# Minibinder variants against CO dehydrogenase/acetyl-CoA synthase subunit epsilon

The target is subunit epsilon of a bacterial CO dehydrogenase/acetyl-CoA synthase complex.

Target sequence: MATETMTHPYYKVNILTGTKAARIITEPAEAAKIIDKAKTPLYVFGPEVIATPVGDKLLINYALEIAKSRDIPICATAHVKRKMLELGEAPDSVYDIIEIVHFLKNKNWTGVRGEGQHDLVLFTGVRCDLAERGLATLKHFAPHLKTFAICRRSHPNADYALPIIAKADRWQEYLAALVSSLDTVTPAA

Starting binder sequence: QHYYYKLVYMDAKNYDDLLKYFNIFLKQYKKAKSEEEKYFLMQYTYNQAMGQGFEDEVFKLFEENV

Backbone model:
Amino acid sequence: MATETMTHPYYKVNILTGTKAARIITEPAEAAKIIDKAKTPLYVFGPEVIATPVGDKLLINYALEIAKSRDIPICATAHVKRKMLELGEAPDSVYDIIEIVHFLKNKNWTGVRGEGQHDLVLFTGVRCDLAERGLATLKHFAPHLKTFAICRRSHPNADYALPIIAKADRWQEYLAALVSSLDTVTPAA
Amino acid sequence: QHYYYKLVYMDAKNYDDLLKYFNIFLKQYKKAKSEEEKYFLMQYTYNQAMGQGFEDEVFKLFEENV
């Protein structure tokens, strides 16, 4: 087995891939600042956003508040789109994770609204194994962008990720504080 | 920080293997003196378990024990 001959502390390198591990964003206010600074963000909604309770809401309710706070375009899978329409919402695009990763790898892609290639891509509700594969692909082939996995299970292959948030009430608290932080910073709109 | 130098590579082929490594983590977690150390230990353990295909099982173990 290859030994741990890395020049960095173990907690800063993803042991599984040998690449720089995600920066862990423990403070919701810092997460809000990262999102606020993006010029051409994109938010990818996976299937779990419409099936996952967070307190008395669904995960999608928090993801929608985050997207709306900065007019972030939404990419949803087909199942998520169908449910969003039932709720009176609409995504800006419909691609599965493989398709959106394909477009994001191409630095010349014009983005979901024609705004140019995205510079920050948020992910919520994508099944862990699919998310990790897509994030690894983007880290390797898409140096022009950063990824931010907003998920209570940390994603080492993202550029930014949350800590492991094992308790449901702390997960709700993190999401609520993130939304609140975005609400207290006046967007340029 | 001494946890930094004593990390164990996980080679878990089944749930019993996973429990062995989880218990090593839990002993370290209970001795951790800062939230940063606790986050690191959880992150490291989760990443290792995910690489072995046990991300769901280890997350449940976190929910039950931390």
């Amino acid at each position: 087995m290859a030994t741990e001959t890395m020049t960095h502390p173990y907690y800063k390198v993803n042991i599984l891939t040998g690449t720089k591990a995600a920066r862990i964003i423990t403070e919701p206010a810092e997460a809000a600042k990262i999102i606020d600074k993006a010029k051409t963000p994109l938010y990818v909604f996976g299937p779990e956003v419409i099936a996952t309770p967070v307190g008395d809401k669904l995960l999608i309710n928090y993801a929608l508040e985050i997207a709306k706070s900065r007019d972030i375009p939404i990419c949803a899978t087909a199942h998520v789109k169908r449910k969003m329409l039932e709720l009176g919402e609409a995504p800006d695009s419909v691609y599965d994770i493989i398709e959106i990763v394909h477009f994001l790898k191409n630095k010349n892609w014009t983005g979901v609204r024609g705004e140019g290639q995205h510079d920050l891509v948020l992910f919520t509700g994508v099944r862990c194994d699919l998310a990790e594969r897509g994030l690894a692909t983007l880290k390797h082939f898409a140096p022009h962008l950063k990824t931010f996995a907003i998920c209570r299970r940390s994603h080492p292959n993202a550029d930014y990720a949350l800590p492991i948030i094992a308790k449901a009430d702390r997960w709700q608290e993190y999401l609520a504080a993130l939304v609140s932080s975005l609400d207290t910073v006046t967007p340029a709109a | 920080q001494h946890y930094y130098y004593k990390l164990v590579y996980m080679d878990a082929k089944n749930y019993d293997d996973l429990l062995k490594y989880f218990n090593i983590f839990l002993k370290q977690y209970k001795k951790a003196k800062s939230e940063e150390e606790k986050y690191f230990l959880m992150q490291y353990t989760y990443n290792q378990a995910m690489g072995q295909g046990f991300e769901d099982e280890v997350f449940k173990l976190f929910e039950e024990n931390v």

All structures and binding changes here are computational predictions, not experimental observations.

## The binder's third helix and its surroundings

Is the binder mutation V66L positive, negative or null for affinity?

Prediction: Null, most likely. Val66 only grazes target Ala166 and Lys167, and leucine grazes Lys167 in a shifted pose. The starting design remains the incumbent, the best so far and the basis of the next variant.

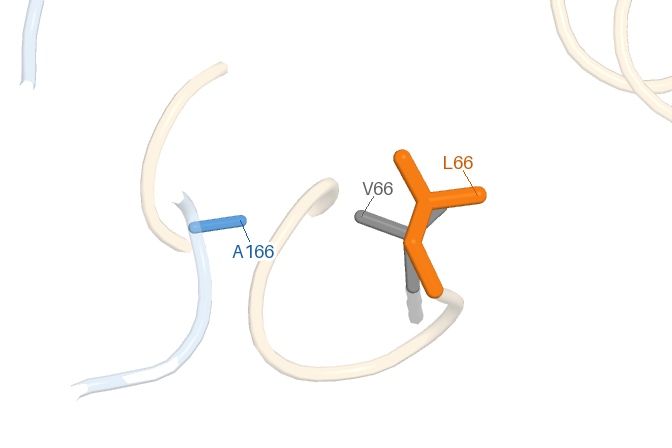
V66L beside target Ala166, with the old side chain gray, the new one orange and the target blue. Here and below, any dashes link polar atoms that lie close in one sampled model; a bond that most other predictions lack is treated as absent in the text.

Does F40H+F59I+F62I improve on the incumbent's binding?

Prediction: No, modelled binding declines sharply. In the incumbent, Phe40 rests on target Tyr11, Phe59 on Arg152, Arg153, Ile164 and Ala166, and Phe62 on Ile164. The variant cannot be placed reliably. Lost aromatic packing is a plausible cause, but no single mutation can be blamed.

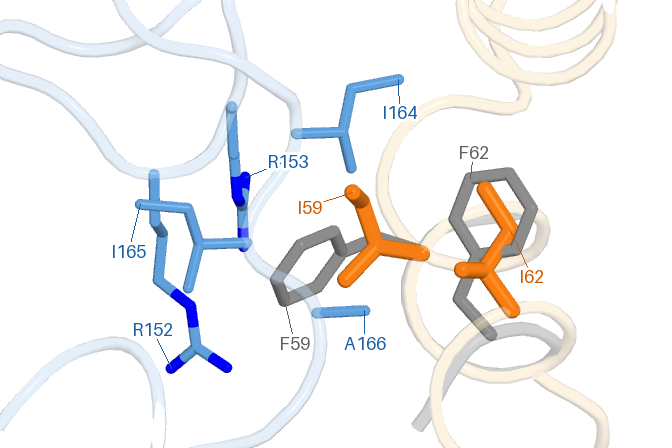
F59I and F62I near target Arg152, Arg153 and Ile164.

Is it correct that E63Y outperforms the incumbent?

Prediction: Incorrect; it is expected to underperform. Binder Glu63 makes a backbone hydrogen bond to target Lys167, while the tyrosine variant has no dependable pose. An acid may suit this basic neighborhood better than a bulky ring.

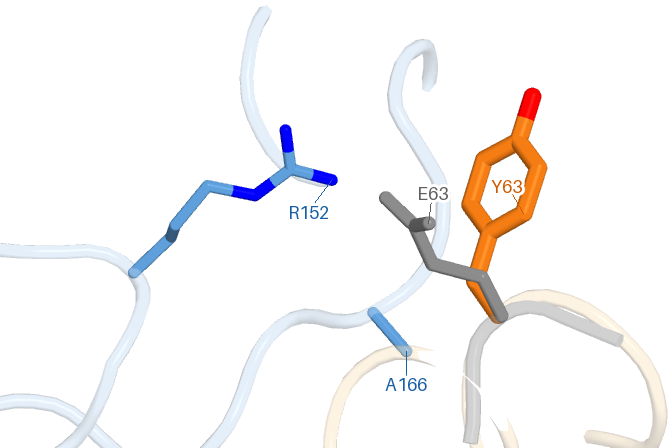
E63Y near target Arg152 and Ala166.

True or false: F59N+E63W boosts affinity.

Prediction: False; computed affinity falls steeply. The new contacts are too uncertain to describe. Small, polar asparagine probably cannot replace the broad packing of binder Phe59, though losing Glu63 may also contribute.

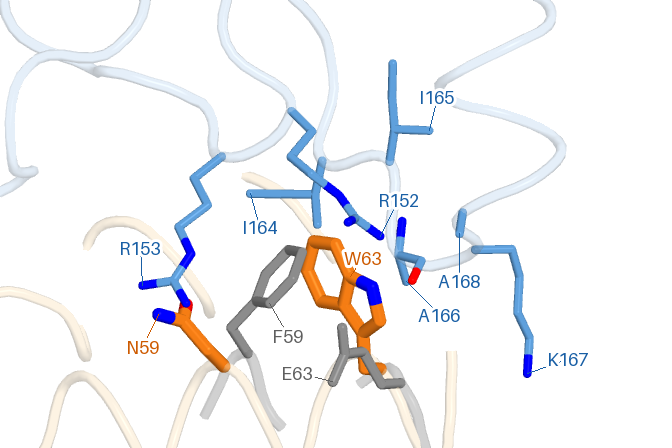
F59N+E63W laid onto the earlier pose, near target Arg152, Arg153, Ile164 and Lys167.

Would one expect Y46W+E55N+V66I to bind less well than the incumbent?

Prediction: No, comparable binding is expected. Trp46 keeps tyrosine's contacts with target Arg153 and Ile164, adding packing on Ser154 and a hydrogen bond to its backbone. Position 55 goes from brushing target Arg153 to brushing Cys128, and Ile66 gains a backbone hydrogen bond to target Lys167. As the pose shifts, binder Tyr44 reaches target Tyr10 and Phe59 leaves target Ala166. Added contacts need not bring a net gain.

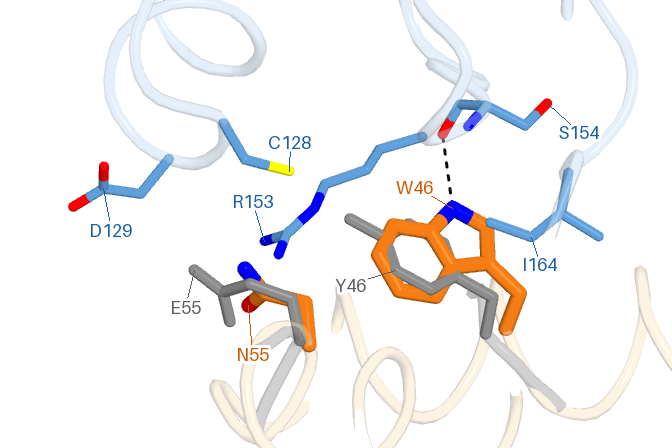
Y46W and E55N near target Cys128, Arg153, Ser154 and Ile164.

Is Y4E+F59I positive, negative or null for affinity?

Prediction: Strongly negative, most likely. Binder Tyr4 only skims target Tyr10, whereas Phe59 is well packed. No reliable pose emerges. Branched isoleucine may substitute poorly for a flat ring, although an effect of Y4E cannot be excluded.

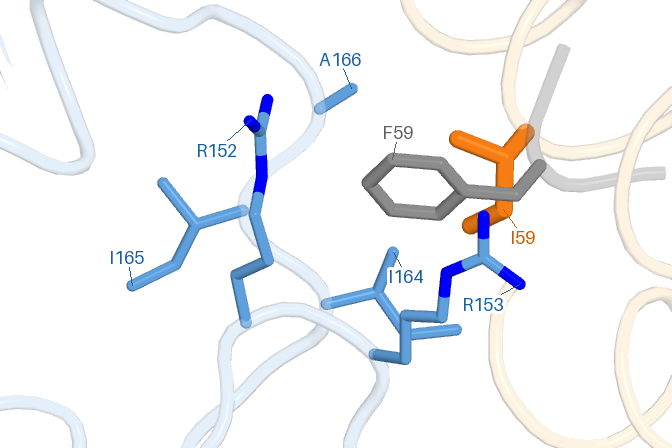
F59I near target Arg152, Arg153, Ile164 and Ala166.

## The second helix and the N-terminal strand

Compared with the incumbent, does Y39Q bind better?

Prediction: Yes, modelled binding improves, and this variant becomes the incumbent. Tyr39 lies against target Thr26 and Pro163 and hydrogen-bonds to Arg170. Glutamine keeps Pro163, packs against target Ile164 and hydrogen-bonds to its backbone.

The slimmer polar side chain may let the binder settle differently. In the shifted pose, binder Tyr4 and Lys6 meet target Thr7 and Thr3, and Leu7 pairs backbones with target Glu4, although Phe59 loses target Ala166.

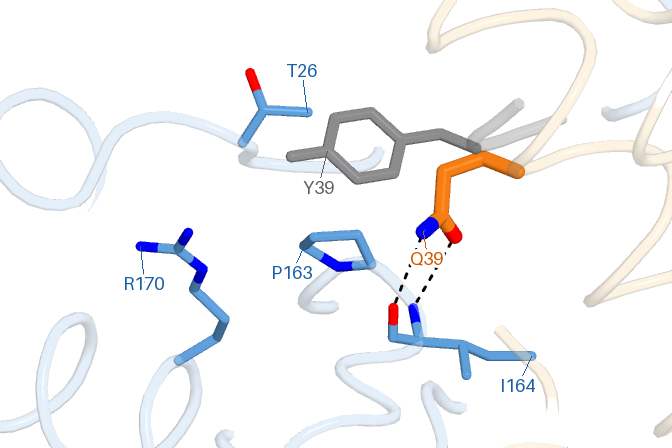
Y39Q among target Thr26, Pro163, Ile164 and Arg170.

Is it correct that Y5N+Y9F+E36I outperforms the incumbent?

Prediction: Incorrect; computed performance is on par. Binder positions 5 and 9 lose faint contacts with the target's N-terminus. Glu36 packs against target Tyr10 with a backbone hydrogen bond, whereas isoleucine meets Tyr11. The pose moves, binder residues 6 to 8 lose contacts, and Glu55 approaches the like-charged target Asp129. The contacts do not explain why this is tolerated.

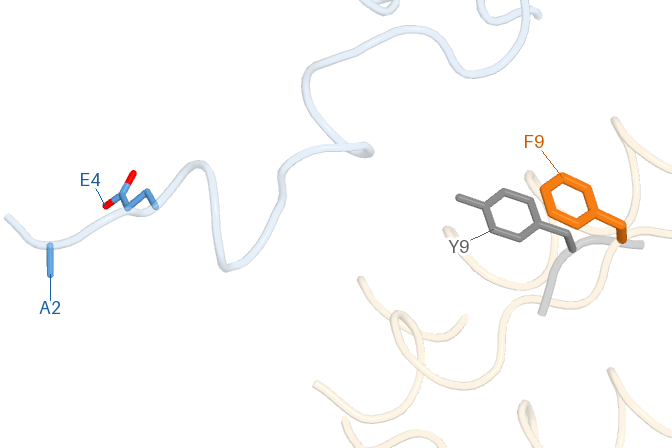
Y9F beside target Ala2 and Glu4.

True or false: V8Y+Q39L raises affinity.

Prediction: False; predicted affinity stays level. Position 8 loses target Met1, and Leu39 keeps target Pro163 but gives up both packing and hydrogen bonding with Ile164. New contacts may compensate: binder Tyr46 and Asn47 engage target Ser154, and Asn47 also reaches Pro156.

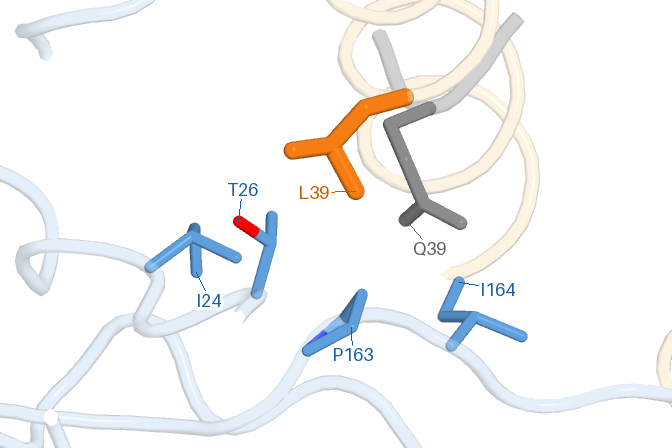
Q39L among target Ile24, Thr26, Pro163 and Ile164.

Would one expect Y46F to bind less well than the incumbent?

Prediction: No, similar binding is expected. Both rings lie against target Cys128, Arg153 and Ile164, suggesting that the hydroxyl is dispensable. Binder Glu55 gains a salt bridge to target Arg127 but also nears the acidic Asp129.

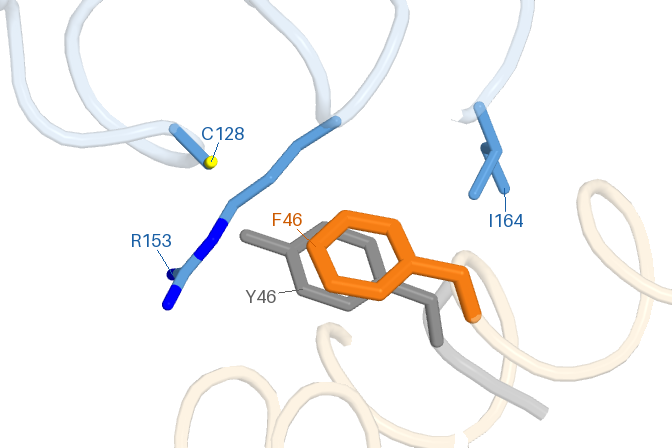
Y46F against target Cys128, Arg153 and Ile164.

## The target's basic patch and N-terminal region

Is E63W positive, negative or null for affinity?

Prediction: Negative, most likely. In this incumbent, Glu63 forms a salt bridge with target Arg152. Tryptophan forfeits it, while keeping the backbone hydrogen bond to target Lys167 and packing there. Among other changes, binder Val66 loses its own bond to Lys167. Together with E63Y, this suggests that charge serves position 63 better than aromatic bulk.

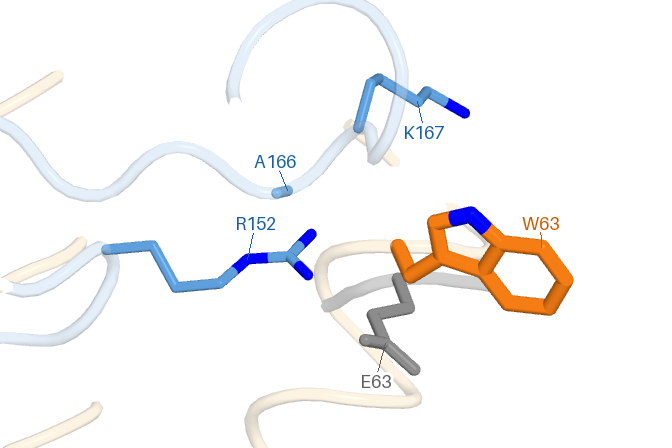
E63W near target Arg152, Ala166 and Lys167.

Does Y4L+I24M+F59D improve on the incumbent's binding?

Prediction: No, modelled binding declines. Position 4 moves from target Thr7 to Tyr10, and binder position 24 loses target Met1. Asp59 forms a salt bridge with target Arg153 but lacks phenylalanine's packing on Arg152, and binder Glu63 loses its salt bridge. The new charge pair apparently cannot cover these combined losses.

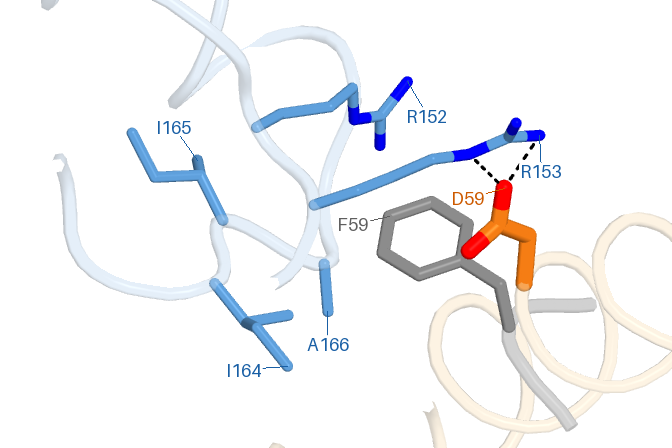
F59D near target Arg152, Arg153 and Ile164.

Is it correct that H2M outperforms the incumbent?

Prediction: Incorrect; it is expected to perform about equally. His2 grazes target Thr7, while methionine rests on Pro9. Binder Tyr5 and Val8 also gain contacts with target Tyr10 and Thr3, but extra packing at this end seems to matter little.

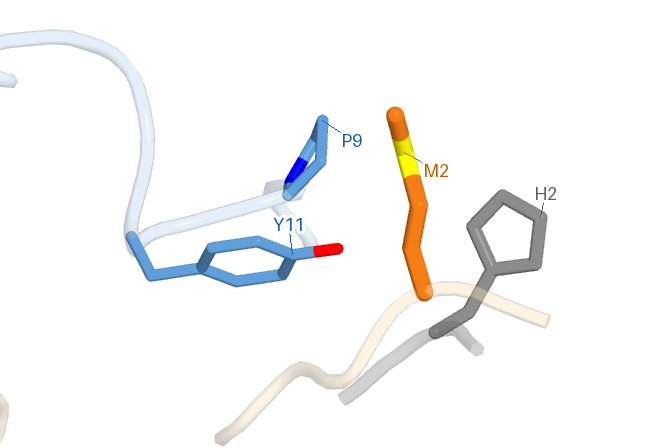
H2M near target Pro9 and Tyr11, with the old binder laid onto the new pose.

True or false: Y44N boosts affinity.

Prediction: False; computed affinity holds steady. Tyr44 leans on target Ile15, which the shorter asparagine hardly reaches. Binder residues 6 to 8 lose contacts too, while Asn47 gains target Pro156. A ring at position 44 appears inessential here.

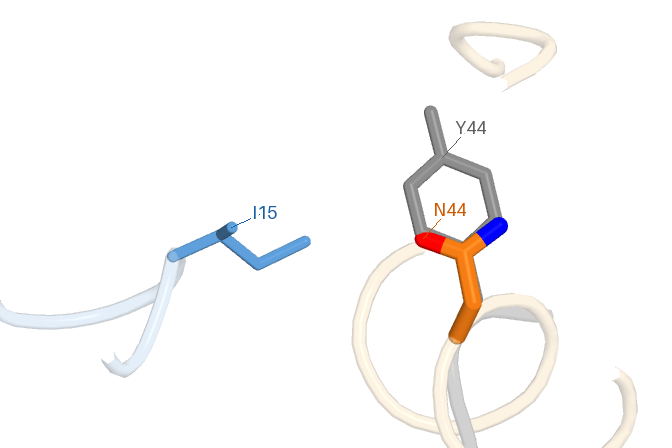
Y44N beside target Ile15.

Would one expect Y4H+F59Y to bind less well than the incumbent?

Prediction: No, better binding is expected, and both mutations enter the new incumbent. His4 gives up tyrosine's contact with target Thr7. Tyr59 keeps the ring against target Arg152 and Arg153, adds Ile164, and hydrogen-bonds to Arg152 and the Ile165 backbone. Binder Tyr46 and Asn47 also engage target Ser154. The added hydroxyl could help, but neither mutation is tested alone.

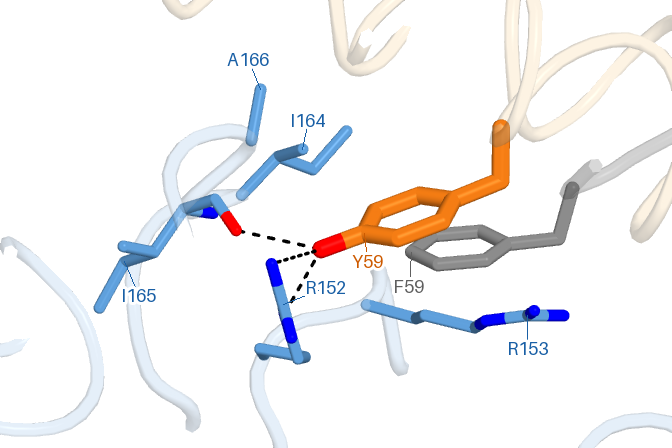
F59Y among target Arg152, Arg153, Ile164 and Ile165.

Is E55K+Y59T+F62M positive, negative or null for affinity?

Prediction: Strongly negative, most likely. In the incumbent, Glu55 sits near target Asp129 and Phe62 rests on target Ile164. The variant yields no trustworthy pose. Lysine might relieve the repulsion, but threonine probably cannot fill the space of binder Tyr59, consistent with the other variants lacking that ring.

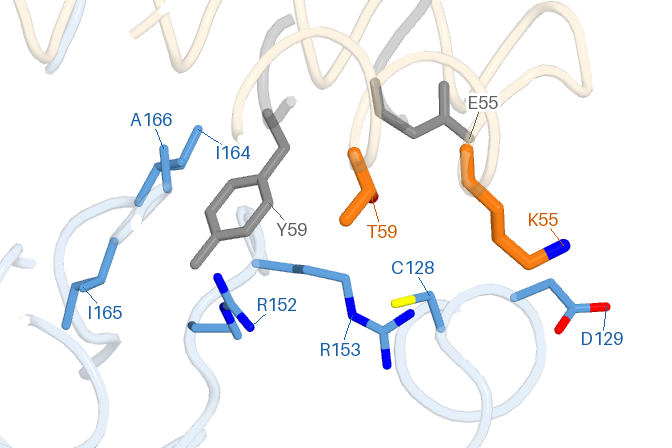
Y59T and E55K near target Asp129, Arg152, Arg153 and Ile164.

Compared with the incumbent, does Y44F+Y59F+F62M bind better?

Prediction: Yes, modelled binding improves, and all three mutations are kept. Phe44 packs against target Ile15, which Tyr44 only brushes in the previous incumbent. Phe59 loses tyrosine's hydrogen bonds but keeps its packing and adds target Ala166. Met62 touches target Ile164 more lightly than Phe62, and binder Tyr5 and Leu7 gain packing on target Met6 and Glu4.

No single mutation earns the credit. Still, the hydroxyl at position 59 is evidently not required, and Met62 is acceptable in this combination.

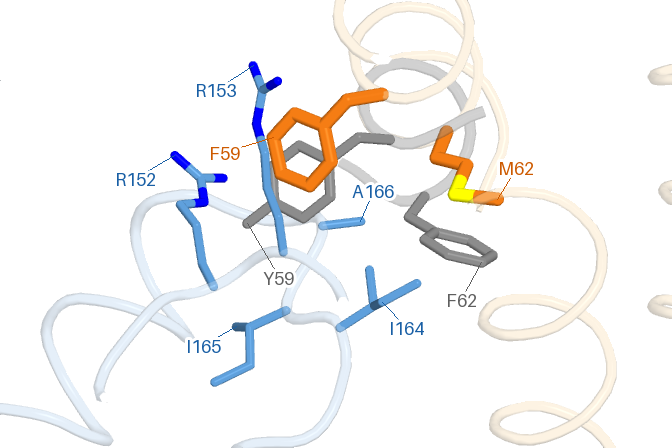
Y59F and F62M near target Arg152, Arg153, Ile164 and Ala166.

## The whole interface

This last variant is the best overall. It differs from the start by Y4H+Y39Q+Y44F+F62M and is predicted to bind far better.

Final binder sequence: QHYHYKLVYMDAKNYDDLLKYFNIFLKQYKKAKSEEEKQFLMQFTYNQAMGQGFEDEVFKLMEENV

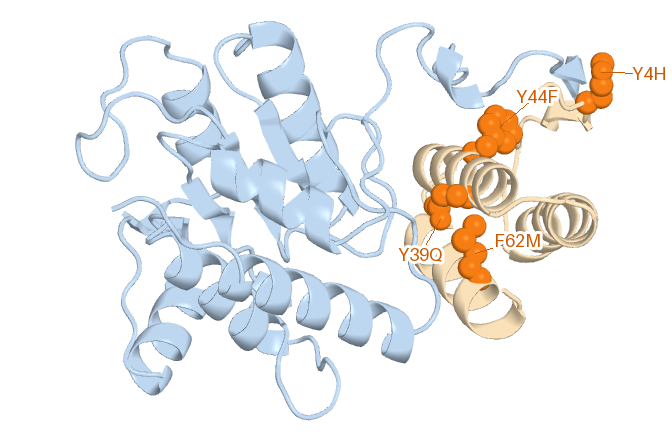
The final complex, with the target pale blue, the binder pale orange and side chains that differ from the start as orange spheres.

The predictions favor a binder whose second and third helices cover the target's Arg152 to Ser154 and Pro163 to Lys167 segments. Binder position 59 calls for phenylalanine or tyrosine against the two arginines, with Asp56 and Glu63 supplying salt bridges. Glutamine is preferred to tyrosine at 39, where it reaches the target's Ile164 backbone, although leucine is tolerated alongside V8Y. Position 46 accepts all three aromatic residues tried.

The binder's N-terminal strand pairs with the target's, but the mutations tried there make little predicted difference, as do those at 66. The changes to avoid are a bulky aromatic in place of Glu63 and removal of the ring at 59, a feature of every sharply weaker prediction, though always accompanied by other mutations.